Minibinder variants against an acetyltransferase

The target was an acetyltransferase from Gammaproteobacteria.

Target sequence: MLLRDADSRENIDKYLKRNPHLSFVALDNENIIGAILVGTDGRRGYVQHLAVDSTYRGKGIGAELISTAVKALSKVGIAKTHLFVANENINAQSFYEKLGWFPRDEVRMFSFNASNSVNI

Starting minibinder sequence: PPSPDSIIKIVAFGSEAKADRPARPVGVYRFRNDLPVPSDEPLEPLEGLRYRELRRGFIDFLRRMYAFGPDQRV

Computed backbone of the complex, before any changes:
């Protein structure tokens, strides 16, 4: 998935400031090899992005990042977390299902673009 | 690629008030049979990596991973 306007450096920085202590990195020595961006609207948690360096995949690092974030959300009173996976991304869907996440096919997402940008 | 002896540390982002402090991990893992296993060793601050630098690196990492294709999920 390509970057959206909401994924600018400034907007990710604002997201982190709004959601302290909910996002994490994985380090090998001092090198970042994985990251998870997480927030809440006060009612539900959201995993916005999860990435693991390709040479570190398949070793459980993504699962540990998710587990850490879900525990952090629980500590602030958020028991249910959502994320979005493209329909064609079968591997990511399988990954989350193996971790106990479940699809919500009973709802349809609607979006509105109030800007002049197509990359919102 | 990680070696069998790699140590993986998980670090949360702290408050802006601690931006100049060395980052402190919230979890440490050792590989065992190519899987991370939690360590109960004391968590020590990372010398030479402050929260401010870690935050910049986090943002850069995510943008690189998502700029280069659809495989960045898991």

All structures and their effects on binding were predicted by computation, not measured.

Taken together, Ser6Lys and Asp34Trp appeared binding-neutral in the prediction. In the binder's loops, Lys6 formed a salt bridge with target Asp28 and Trp34 lay against target Lys59. Binder Pro2 lost its packing, perhaps offsetting these gains. The starting design remained the baseline.

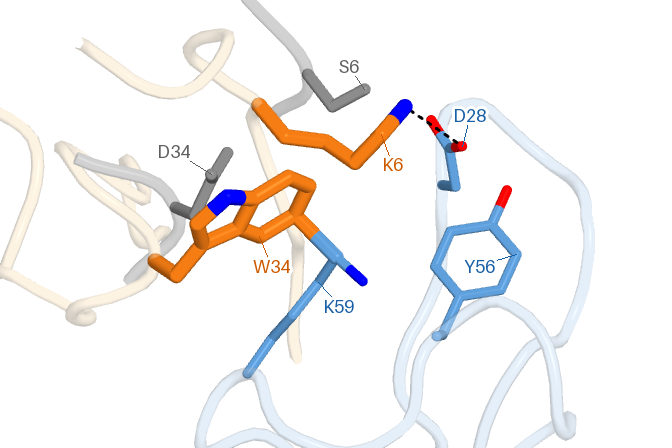
Ser6Lys and Asp34Trp near target Asp28 and Lys59, with old side chains gray, new ones orange and target residues blue. These views use one predicted model apiece and draw its polar contacts as dashes; only those that persist from model to model count as bonds in the text.

Grafting Pro36Gln, Arg55Trp and Phe61Asp onto the baseline greatly loosened its predicted grip. In the binder's helix, Phe61 had covered target Ile32 through Ala35 and Ala51, whereas Asp61 reached only Ile32. A charge probably suited that nonpolar patch poorly. However, Trp55 also gave up a salt bridge to target Asp13, Gln36 lost the proline's packing and the pose shifted, so no single cause was isolated.

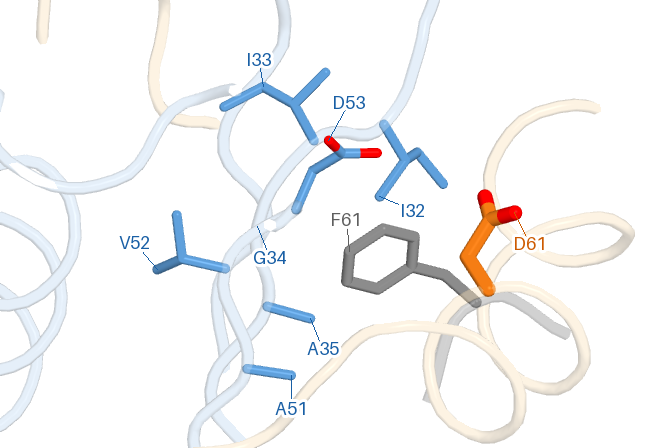
Phe61Asp beside target Ile32 through Ala35 and Ala51.

For Ala12Trp, Glu16Asp and Ile59Gln, the prediction was weaker affinity. Trp12 reached target His21, but neighboring binder Phe13 lost its backbone hydrogen bond there, suggesting that the bulk disturbed the pairing. Asp16 let go of target Lys17, and Gln59 exchanged some nonpolar packing for hydrogen bonds to target Arg9 and Asp13.

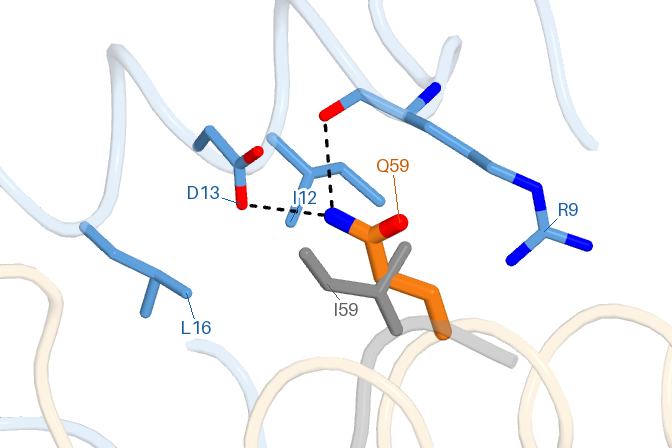
Ile59Gln beside target Arg9, Ile12 and Asp13.

As a pair, Phe31Asn and Asp34Asn appeared neutral for modelled binding. Asn31 gave up the ring's packing against target Lys59 and Ile61, while Asn34 gained a possibly compensating hydrogen bond to that lysine.

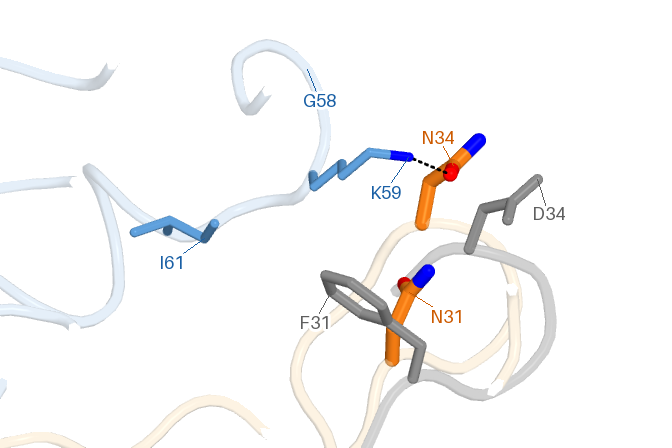
Phe31Asn and Asp34Asn near target Lys59 and Ile61.

Adding Lys9Tyr and Phe13Leu improved the predicted grip, and this mutant became the baseline. Position 9, in the binder's first strand, bonded to target Leu27 through its backbone with either side chain. Leu13 kept the loop's backbone bonds to target His21 and Ser23 and traded contact with target Val25 for Leu16. Leucine may have fitted that surface better, though neither substitution was tested alone.

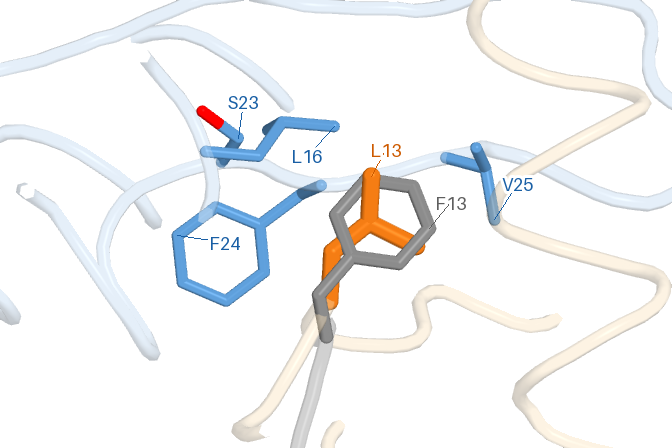
Phe13Leu among target Leu16, Ser23 and Val25.

With Tyr9Val, Ala12Trp and Val74Met, predicted affinity fell. Val9 retained the backbone bond to target Leu27, and the terminal Met74 gained one to target Arg4. Once again, Trp12 coincided with loss of the bond between binder residue 13 and target His21, adding to the suspicion that tryptophan was too large.

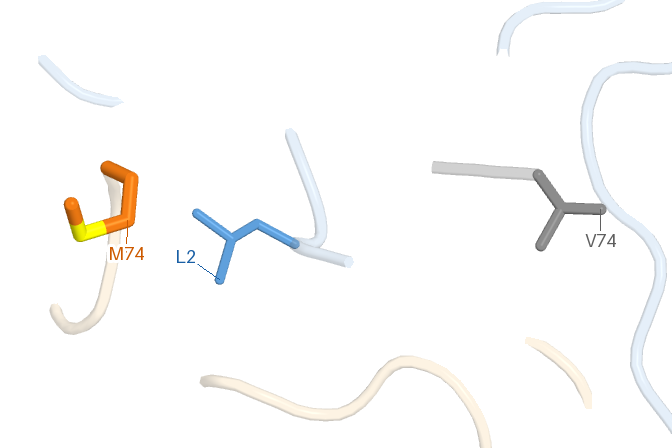
Val74Met near target Leu2, with the old binder laid onto the new pose.

Taken as a set, Arg63Met, Ala67Gln and Gln72Thr were computed to be binding-neutral. Met63 removed a positive charge beside target Arg9, but sacrificed a hydrogen bond to the target's Asp7 backbone and packing with its Leu3, Ser8 and Ile12. These effects may have cancelled. The other two positions hardly engaged the target.

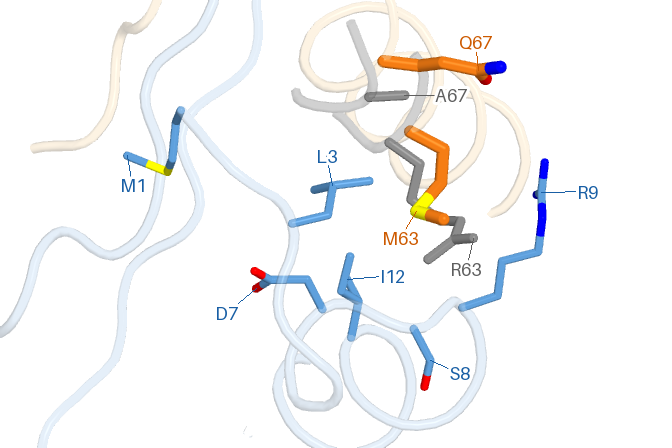
Arg63Met and Ala67Gln near target Leu3, Asp7 and Arg9.

Introducing Met65Ile and Gln72Ser left the modelled grip about the same. Either hydrophobic side chain at helix position 65 rested on target Ala51, and neither residue at binder position 72 made lasting contact.

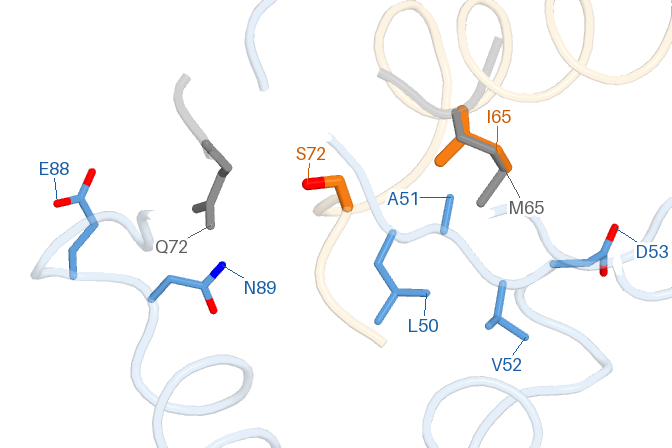
Met65Ile and Gln72Ser with target Ala51 and Asn89.

For Ser15Pro, Tyr66Phe and Asp71Gln, expected affinity stayed level. Pro15 settled against target His21, although binder Leu13 lost its backbone bond there. Lacking a hydroxyl, Phe66 dropped the hydrogen bond to target Leu50 but kept its ring against target His49. Gln71 remained peripheral.

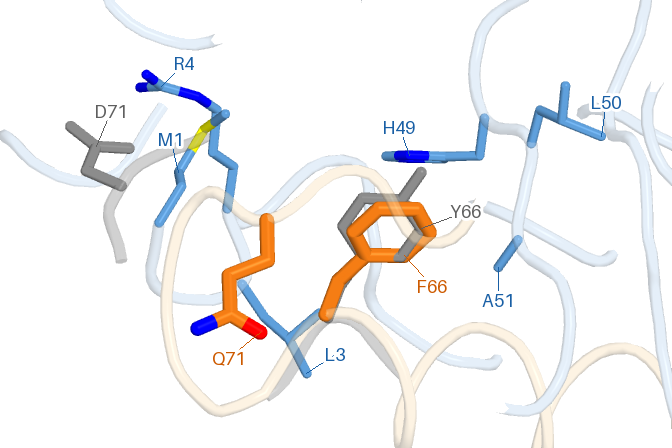
Tyr66Phe and Asp71Gln with target Leu3, His49 and Leu50.

In combination, Phe31Trp, Asp60Tyr and Val74Leu appeared neutral in the prediction. Trp31 covered target Lys59 and Ile61, as phenylalanine had. Tyr60 forfeited the helix's salt bridge to target Arg9, a loss perhaps balanced by Leu74 meeting target Leu50 and Phe95.

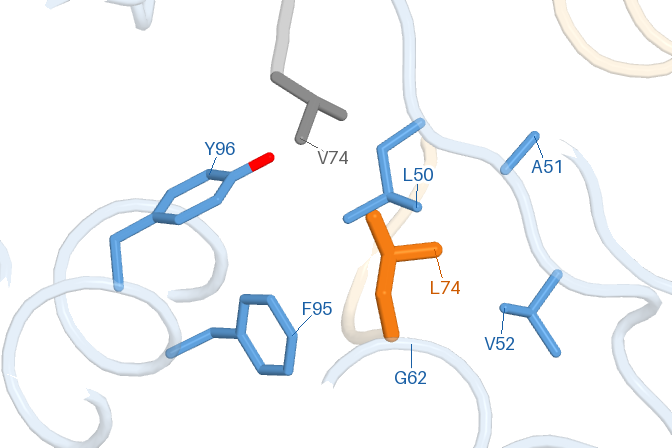
Val74Leu near target Leu50 and Phe95, with the old binder overlaid on the new pose.

Grafting Asp34Gly, Arg63Glu and Arg73Val onto the baseline left its predicted grip essentially unchanged. Glu63 turned a like-charge pairing with target Arg9 into a salt bridge, but lacked arginine's wider contacts. Gly34 lost a salt bridge to target Lys59, while Val73 picked up target His49.

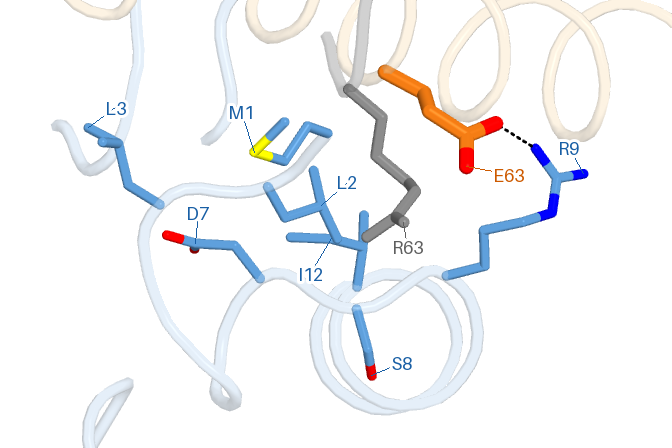
Arg63Glu beside target Asp7, Arg9 and Ile12.

With Lys18Glu, Pro36Leu and Tyr66Phe, predicted affinity improved, and all three were carried into the baseline. Leu36, in the binder's third strand, formed a backbone hydrogen bond with target Lys59 and added packing against target Ile61. Unlike proline, leucine has a backbone NH to donate, which plausibly helped. Glu18 gained a hydrogen bond to target His21, where lysine had made no stable contact. Tyr66Phe had already appeared in a neutral mutant, making the other two the likelier contributors.

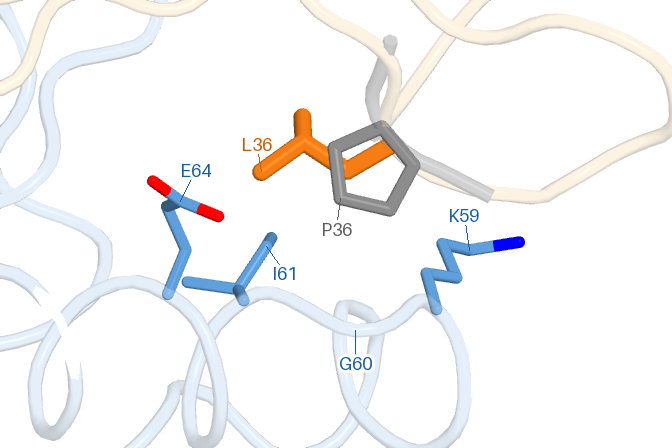
Pro36Leu against target Lys59, Gly60, Ile61 and Glu64.

Taken together, Tyr9Arg and Arg73Val appeared neutral for computed binding. Arg9 preserved the backbone bond to target Leu27. In the binder's tail, Val73 exchanged a hydrogen bond to target Leu2 for one to target Val52, with packing on the adjacent Ala51.

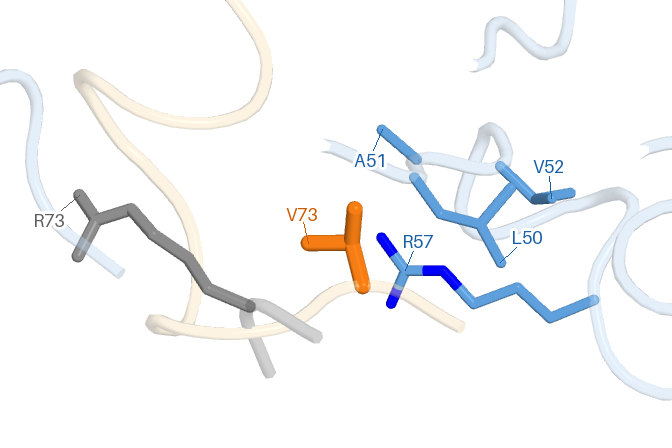
Arg73Val near target Ala51 and Val52, with the old binder overlaid on the new pose.

Putting Ile10Val and Leu36Asn into the baseline loosened its modelled grip. The shorter Val10 still touched target Phe24 and Thr68 but no longer reached Ala26, Glu64 or Leu65. Polar Asn36 lost both the leucine's packing and its backbone bond. Either strand position could have accounted for the decline.

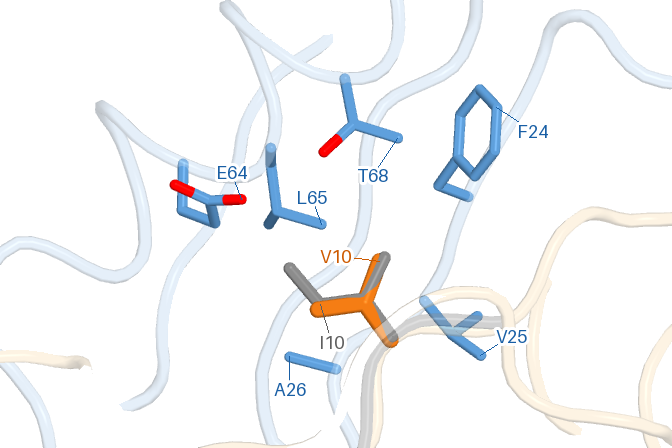
Ile10Val among target Phe24, Ala26, Leu65 and Thr68.

For Pro1Trp and Val74Ile, predicted affinity held steady. Trp1 replaced a backbone bond to target Tyr56 with packing on target Thr55, and Ile74 only grazed target Phe84. Both binder termini seemed tolerant.

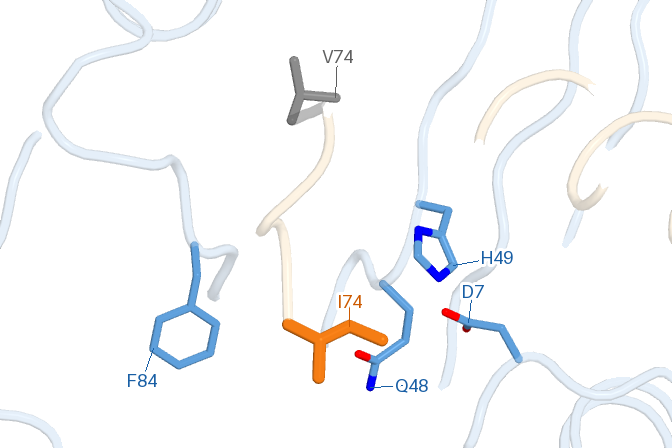
Val74Ile near target His49 and Phe84, with the old binder overlaid on the new pose.

As a pair, Tyr9Lys and Arg63Glu were predicted to be binding-neutral. Glu63 again traded broad contact for a salt bridge to target Arg9. Restoring binder Lys9 kept the backbone bond at no evident cost, suggesting that Phe13Leu had mattered more in their earlier joint gain.

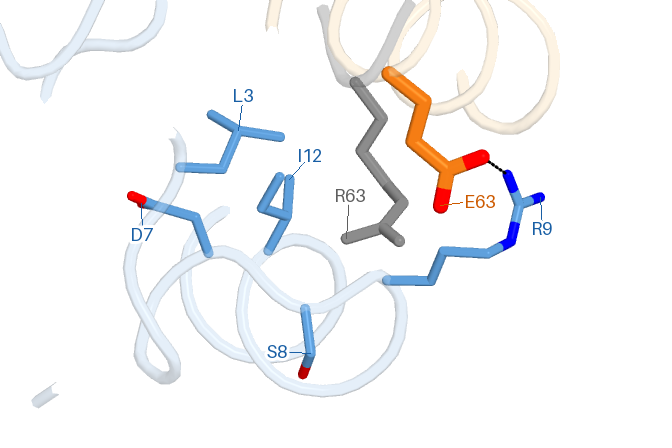
Arg63Glu near target Leu3, Arg9 and Ile12.

Adding Asp34Thr, Leu62Val and Ala67Ser left the expected grip much as it was. Thr34 lost the salt bridge to target Lys59, which again seemed dispensable. In the helix, Val62 touched target His49 instead of Ala35, and Ser67 stayed clear of the interface.

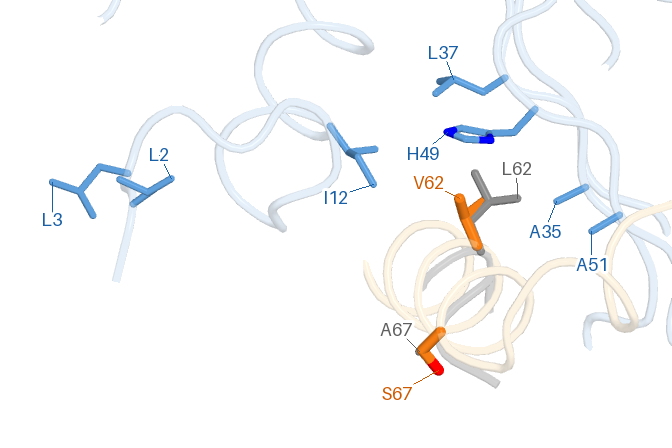
Leu62Val and Ala67Ser with target Leu3, Ala35 and His49.

With Ser6Ala and Leu46Tyr, computed affinity was about unchanged. Tyr46 extended from a loop onto target Leu27, Asn29 and Glu30. That gain was possibly offset as Ala6 lost a hydrogen bond to target Asp28 and binder Ile10 slipped off target Thr68.

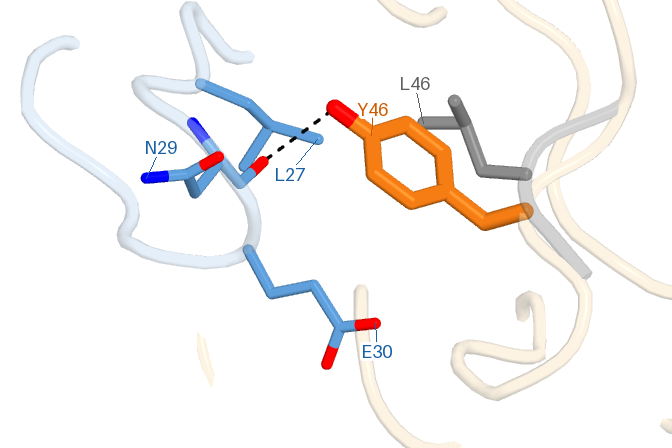
Leu46Tyr beside target Leu27, Asn29 and Glu30.

The best design carried Lys9Tyr, Phe13Leu, Lys18Glu, Pro36Leu and Tyr66Phe. It was predicted to bind far better than the start, with a confidently modelled interface.

Final sequence: PPSPDSIIYIVALGSEAEADRPARPVGVYRFRNDLLVPSDEPLEPLEGLRYRELRRGFIDFLRRMFAFGPDQRV

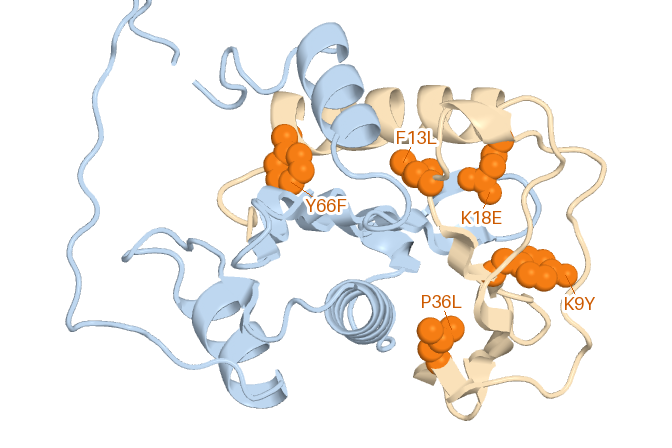
The final complex, with the target pale blue, the binder pale orange and side chains that differ from the start as orange spheres.

Overall, the predictions favored backbone pairing supported by aliphatic side chains. Binder positions 9, 11 and 13 bonded to the target's backbone between His21 and Leu27, and position 36 to its Lys59. The preferred binder had Ile10 reaching target Phe24 and Leu65, a small Ala12, leucines at 13 and 36, and a possibly helpful Glu18 beside target His21. Its helix laid aromatic Phe58 and Phe61 across target Ile32 through Leu37, with nonpolar Ile59 against target Ile12 and positive Arg55 paired with target Asp13.

The predictions tolerated varied side chains at binder positions 9, 34 and 63 and in the tail, where extra contacts brought no clear benefit. Although substitutions were always tested in groups, the likeliest things to avoid were bulk at 12, a shorter side chain at 10, polar residues at 36 or 59, and removal of the ring at 61 together with the charge at 55.